# Shaping a minibinder for a histidine phosphatase

This site mixes charged side chains, exposed loop backbone and small hydrophobic patches. A binder has to cover the greasy parts while compensating the polar groups it strips of water. The target is a histidine phosphatase family protein from Gammaproteobacteria, and the binder is a helical miniprotein of 73 residues. Every structure and outcome here is a model's prediction, plausible but untested by experiment.

Target sequence: MFCNHRNQNTMENSRELMLLRHGKSSWETPANDFDRDVTDKGKHHAEEIGLWLKQHQKTPDYVICSPARRAQITAEIVCQTLGIAKEDINYEHQLYNADVSDIFNTLKTCPPHSRRVLVVGHNPSIEIMVQQLSINQSISNIDRSEPIRPATLICFAIDKDWNELSPHSAKLTSITHGKYLS

Starting binder: QEYFISREEIKHMLRLVARGYNPKLILSVYRKHVKPFKEEIKELSGEEKKKAEKRLEEVEEVLKEIEKKEKKQ

Co-folded model of the target and the binder:
Amino acid sequence: MFCNHRNQNTMENSRELMLLRHGKSSWETPANDFDRDVTDKGKHHAEEIGLWLKQHQKTPDYVICSPARRAQITAEIVCQTLGIAKEDINYEHQLYNADVSDIFNTLKTCPPHSRRVLVVGHNPSIEIMVQQLSINQSISNIDRSEPIRPATLICFAIDKDWNELSPHSAKLTSITHGKYLS
Amino acid sequence: QEYFISREEIKHMLRLVARGYNPKLILSVYRKHVKPFKEEIKELSGEEKKKAEKRLEEVEEVLKEIEKKEKKQ
Repeated sequence: MFCNHRNQNTMENSRELMLLRHGKSSWETPANDFDRDVTDKGKHHAEEIGLWLKQHQKTPDYVICSPARRAQITAEIVCQTLGIAKEDINYEHQLYNADVSDIFNTLKTCPPHSRRVLVVGHNPSIEIMVQQLSINQSISNIDRSEPIRPATLICFAIDKDWNELSPHSAKLTSITHGKYLS
Repeated sequence: QEYFISREEIKHMLRLVARGYNPKLILSVYRKHVKPFKEEIKELSGEEKKKAEKRLEEVEEVLKEIEKKEKKQ
């Protein structure tokens, strides 16, 4: 009786990072940018992303979100679709107008036992993070020609602990655009 | 209300360049957004189209300024 336990232990060490750009937002108003909301289309696309995550058995065990209204609403809709209580969303102010280093620093503080982390944030930092986090060699058939539109989910496989995450250390496994889910 | 690039994103892009991020990286990201943004604009009408066209002009002006900074490096 051997080898079965080793296969199970190997899978326990893998981690998944999921980056989500918030849903399509309303045009600027007299209110400040922090309070700018998601449009009805943006809410629908966020729901489609939540359904996609559910269908692919990618329910996150840790959710980190920018506190900006549009990110908050996007994360709440995704979490509601997945059965995650909105009170379990972890807000990190440094994700609002983040540099890429702010995203790395936020991820390094994730609980060590977390295996599937969702980060809901903003461009341009998410799109730059995708470029900087990816292993330089293309090892997947993932189409990267499309821009990271609102409500776009990017998934990475990670073989390291969160506190060891570094540039060019993750394998891009999927890019899912909420706009095209229907 | 149909646009891809907000005024806050424009400000953020400029802030990243000012903080020393590589201008080529910033340009490569946003050049991918310009074409689909133009396509979105074609499907708009009235005041919404005018707002989006003005926003596209703002984006293109910022990209030109970043290109100038990249060439000086």

Each mutant is compared with the parent sequence, meaning the best design so far. Target residues are labelled as such, and all others are the binder's.

## 1. E2Y, Y3T, H12L, Y21T

This mutant is far inferior by the score, and the model cannot place it reliably. In the parent sequence, H12 hydrogen-bonds to the backbone of target N97 and A98, Y21 to that of target V100, and E2 pairs with target K41. Losing polar anchors may be the cause, but no edit is isolated.

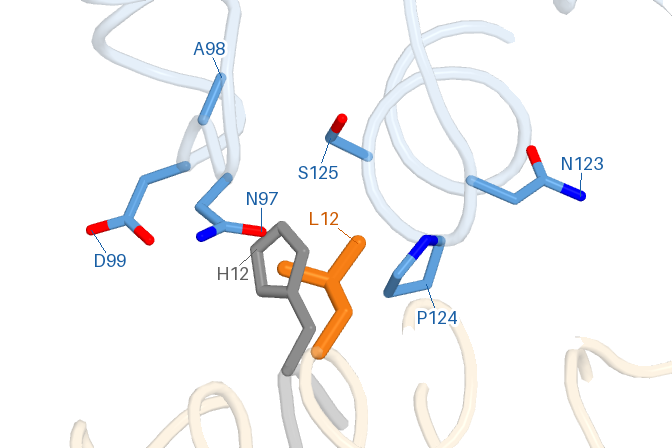
H12L overlaid on the parent pose, with the old side chain gray, the new one orange, and target residues including N97, A98 and P124 blue. Throughout, dashed lines are the polar contacts of just the one model drawn; the description keeps to bonds found in a majority of the models.

## 2. M13F, L16F

By the score, these two helix 1 edits are far superior. F13 rests on target P124, which methionine only grazed. F16 keeps leucine's contacts with target D99 and P124 and extends to target V100, S125 and I128. The larger, rigid rings probably cover this partly hydrophobic patch more fully, though their shares cannot be separated. Both are carried forward.

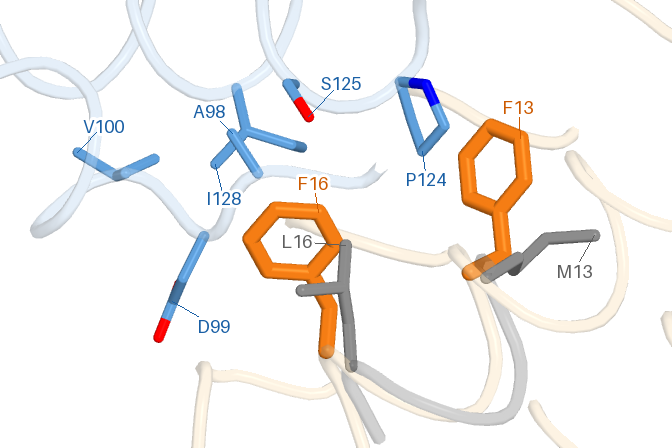
M13F and L16F beside target D99, V100, P124, S125 and I128.

## 3. R7N

R7N is inferior by the score and is dropped. The backbone of R7, in helix 1, hydrogen-bonds to target E28, whereas N7 holds no lasting contact. H33 also loses its bond to target E127. Since asparagine offers the same backbone groups, the effect may be indirect, perhaps through its lower helix propensity.

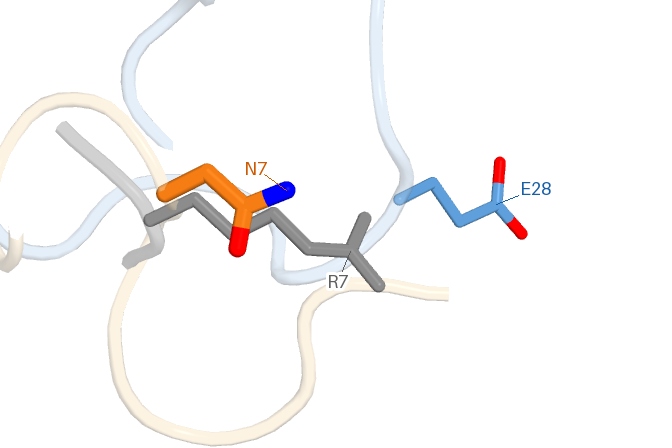
R7N near target E28.

## 4. H12S, Y21F, H33N, E40D

The result is about level by the score, so the parent sequence stays. S12 keeps only the contact with target P124, and F21 lies against target V100, I128 and Q132 without tyrosine's hydrogen bond to target D99. In helix 2, N33 loses the bond to target E127, and D40 the salt bridge to target R149. The contacts do not explain why these losses cost so little.

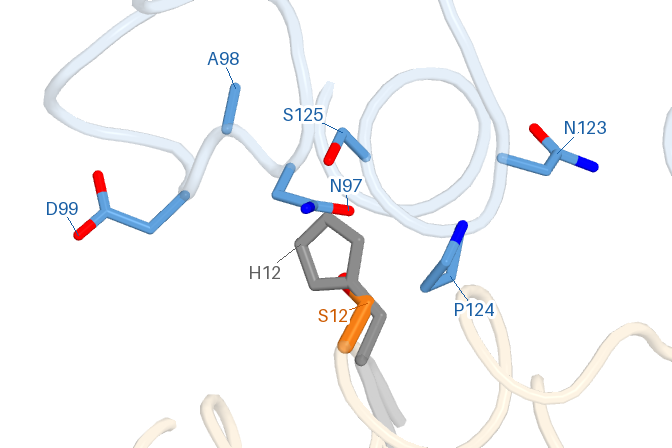
H12S beside target N97, A98, P124 and S125.

## 5. V29K

This single edit proves far inferior by the score, leaving no dependable binding mode. V29, in helix 2, sits against target E127 and I128. Lysine could in principle pair with the glutamate, but a long, charged chain probably fits poorly where valine covers the isoleucine.

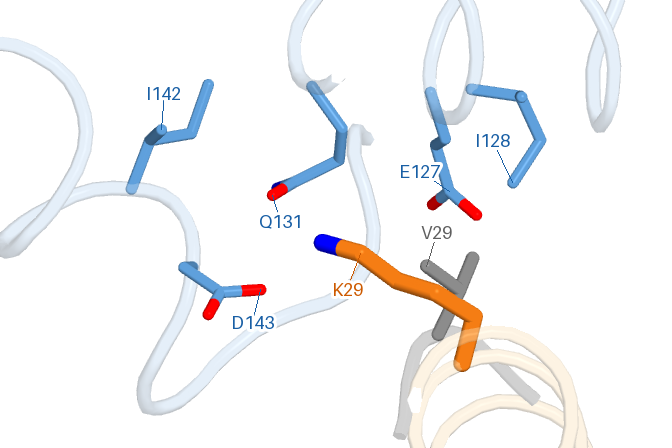
V29K near target E127, I128 and Q131.

## 6. R7P, E8D, E9M, F16Y

Together these helix 1 edits are far inferior by the score. P7 loses the backbone bond to target E28, M9 gives up the salt bridge to target R21, and D8 still holds a negative charge beside target D33. Y16 keeps the ring contacts and adds hydrogen bonds to the backbone of target A98 and V100. The losses plausibly outweigh that gain, though tyrosine's own effect is unknown.

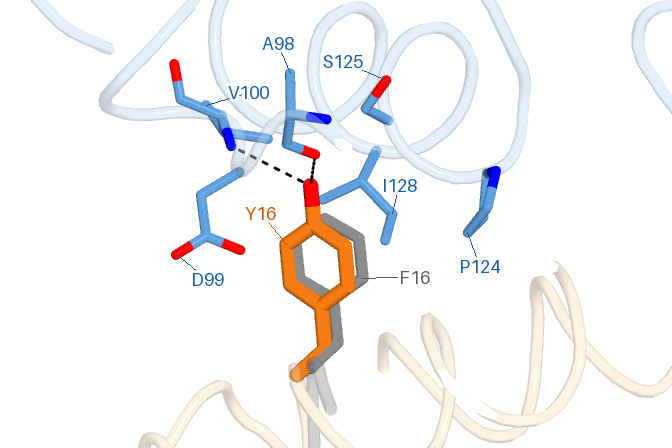
F16Y among target A98, V100, P124 and I128.

## 7. F4N, F16Y, Y21Q, K32E

The mutant comes out far inferior by the score, with an uncertain placement. It removes the F4 ring from target W27 and the Y21 ring from target V100 and I128. K32E also turns a salt bridge with target E127 into likely repulsion. Any of these could contribute, as could Y16.

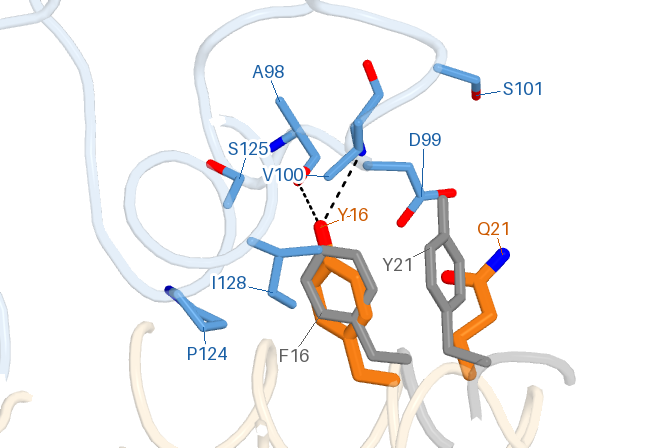
F16Y and Y21Q near target D99, V100 and I128.

## 8. E8Y

E8Y is superior by the score and joins the parent sequence. Glutamate placed its charge close to target D33, another acid. Tyrosine still touches that residue, reaches target Y96, N97 and H122, and hydrogen-bonds to the backbone of target N97. Relief of repulsion and better filling of the site probably both help.

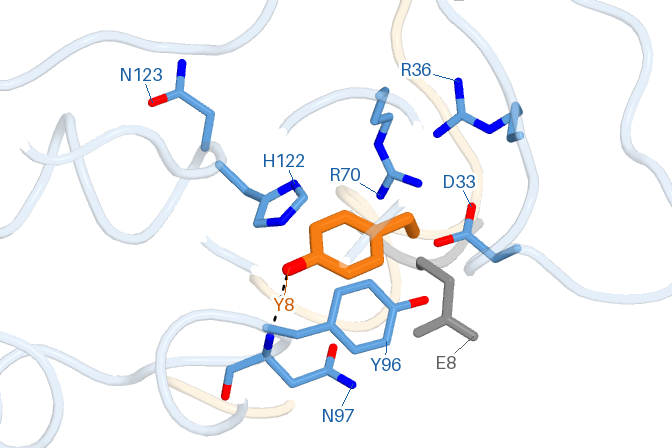
E8Y among target D33, Y96, N97 and H122.

## 9. S6T

Adding this methyl group gives a design that is inferior by the score. S6, in the N-terminal loop, brushes target R36, while T6 leans on target W27 instead. The branched side chain may reposition the loop, but the contacts offer no clear explanation.

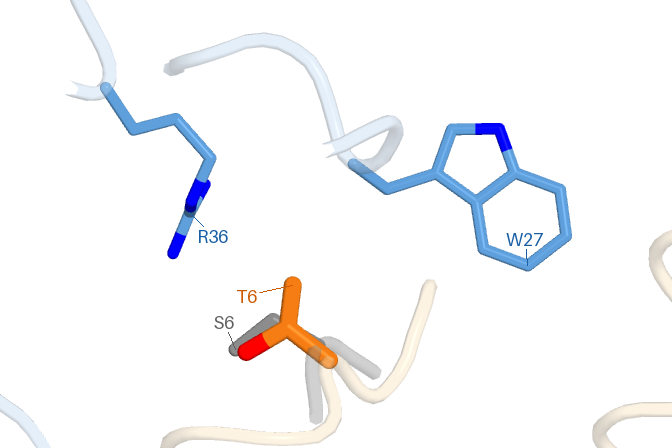
S6T with target W27 and R36.

## 10. Y3T, F16R

By the score this pair is far inferior, and no trustworthy complex emerges. Y3 lay against target P147 and R149 and hydrogen-bonded to the latter, a reach threonine is unlikely to match. R16 brings charge to a position facing target P124 and I128, a cost that nearby target D99 may not offset.

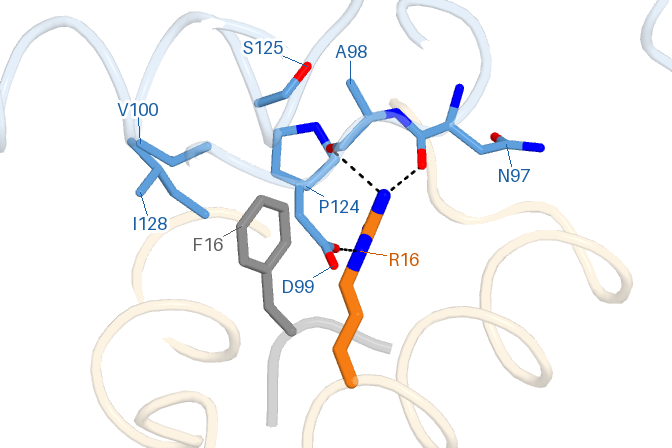
F16R near target D99, P124 and I128.

## 11. F13H, F16W, L25K, K32R

This set is far inferior by the score and cannot be positioned with confidence. H13 and K25 add polarity near target P124 and I128 respectively, while W16 may be too bulky for phenylalanine's space. R32 keeps the charge that paired with target E127. The blame cannot be apportioned.

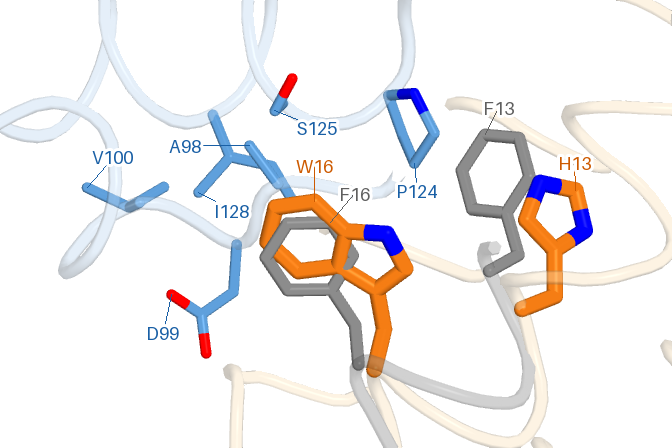
F13H and F16W beside target V100, P124 and I128.

## 12. E2D, F4L, H12S, E60L

The combination is superior by the score, and all four edits are kept. E2 had no stable partner in the parent sequence, but the shorter D2 forms salt bridges with target R149 and K179 and touches target P150. L4 maintains the contact with target W27. S12 retains target P124 but releases target N97 and A98, and position 60 stays off the interface. The new charge pairing is the likeliest benefit, although it is not tested alone.

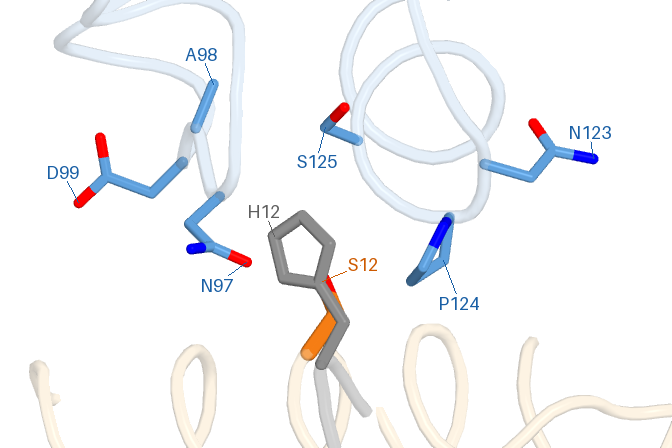
H12S near target N97, A98 and P124.

## 13. S6E, I26M, K32Y, K51N

These edits leave the binder far inferior by the score, with its position unresolved. Beforehand, S6 hydrogen-bonds to target R36, I26 skims target I128, K32 lies along target S145 to P147, and K51 pairs with target E28. N51 cannot keep that salt bridge, and the other edits may disturb the fit.

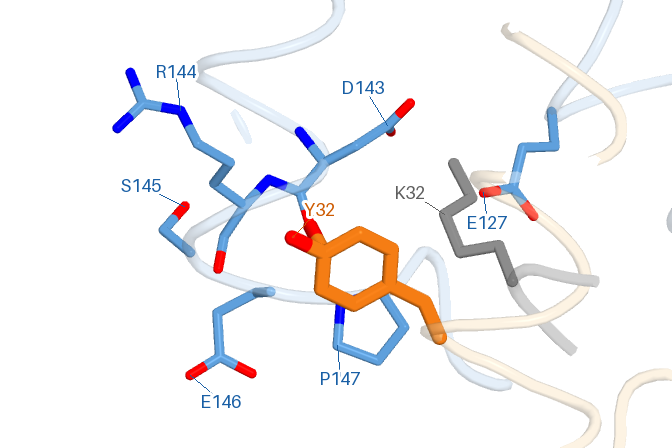
K32Y beside target S145, E146 and P147.

## 14. Y3E, E9S, H33W, A52F

Far inferior by the score, this mutant also lacks a convincing bound structure. It removes the Y3 ring from target P147 and R149, and the E9 charge from target R21. It adds bulk where H33 bonds to target E127 and where A52 meets target W27. Lost anchors and crowding are both plausible causes.

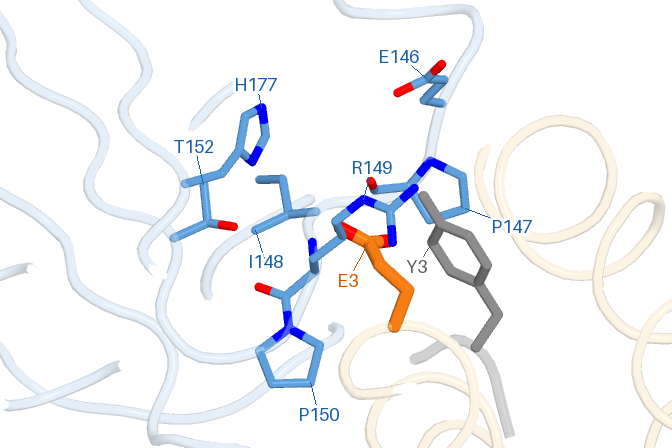
Y3E overlaid on the parent pose near target P147, R149 and P150.

## 15. K51L

On its own, K51L is far inferior by the score. Leucine preserves this helix 3 contact with target W27 but cannot form lysine's salt bridge to target E28. Elsewhere, D2 loses its pairing with target R149, and S6 its bond to target R36. Lysine seems to suit the position because it offers both a hydrocarbon stem and a charged tip.

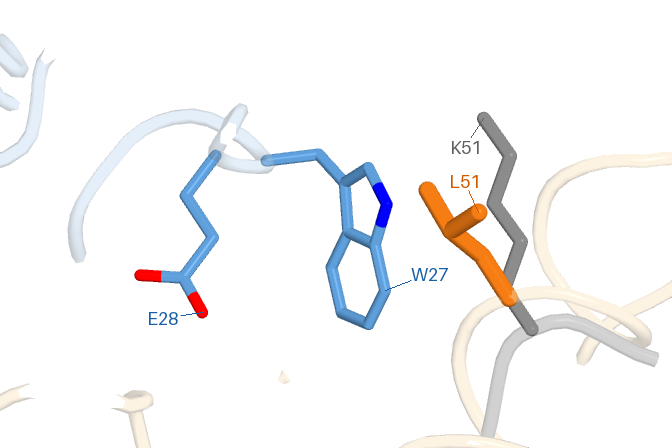
K51L with target W27 and E28.

## 16. Y3F, N22D

The two edits make a far inferior design by the score. F3 still covers target P147 and R149 but lacks the hydroxyl for bonding to the arginine. The links from D2 to target R149 and S6 to target R36 also disappear. The hydroxyl may organize this loop, although N22D could matter even without a steady target contact.

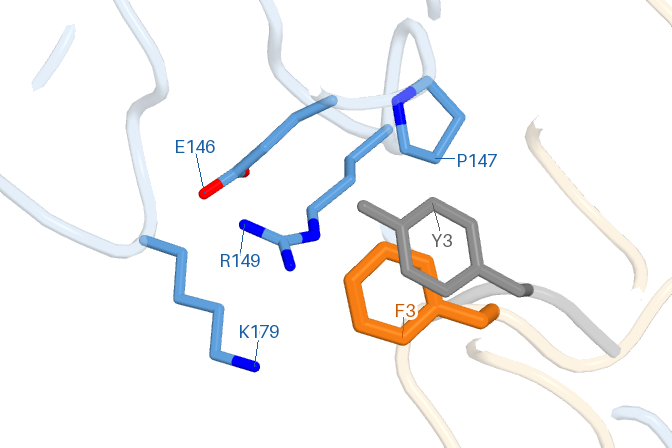
Y3F near target P147, R149 and K179.

## 17. D2W

D2W is far inferior by the score. Tryptophan abandons the salt bridges to target R149 and K179 and settles against target W27, while Y3 and S6 lose their hydrogen bonds to the target. This suggests that aspartate helps hold the whole N-terminal loop in place.

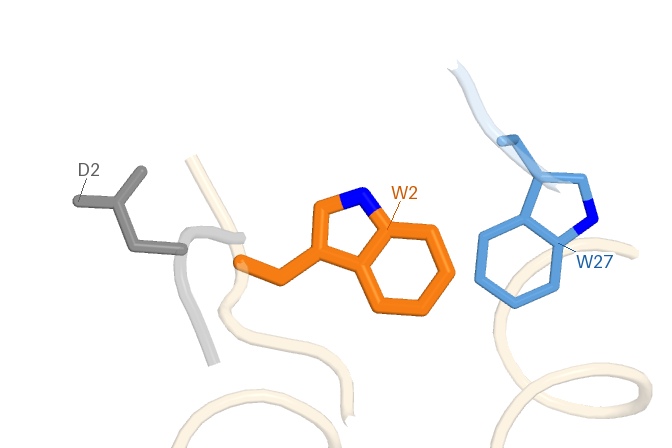
D2W beside target W27, with the parent binder overlaid on the new pose.

## What this target wants

The best design is mutant 12, which carries E2D, F4L, E8Y, H12S, M13F, L16F and E60L. It is far superior to the start by the score, and its interface is predicted with confidence.

Final binder: QDYLISRYEIKSFLRFVARGYNPKLILSVYRKHVKPFKEEIKELSGEEKKKAEKRLEEVLEVLKEIEKKEKKQ

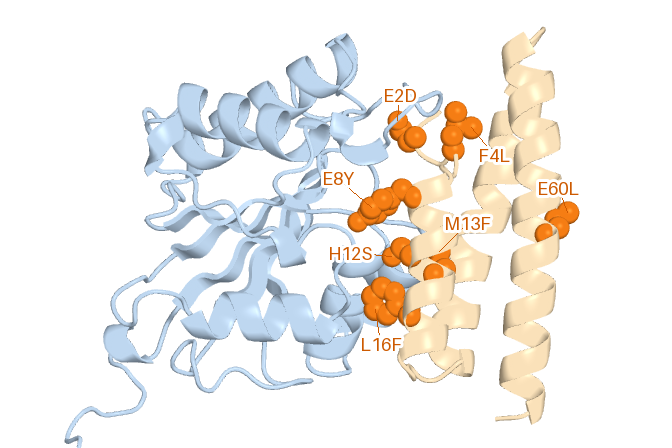
The final complex, with the target pale blue, the binder pale orange, and side chains that differ from the start as orange spheres.

The predictions favor an aromatic face on helix 1: phenylalanines at 13 and 16 over the patch around target P124, and tyrosine rather than an acid at 8, beside target D33 and N97. In helix 2, they prefer compact, nonpolar V29 to lysine against target I128. Position 12 appears more forgiving, since serine is tolerated alongside other edits.

Around that core, they favor matched polar groups: aspartate at 2 for target R149 and K179, serine at 6 for target R36, lysine at 51 for target W27 and E28, and probably tyrosine at 3. E9, Y21 and H33 also have polar partners, in target R21, D99 and E127 respectively, though none is tested alone.

The modelled results argue against putting charge on the hydrophobic patch, facing one acid with another, or trading the salt bridges at 2 and 51 for hydrophobic contact alone.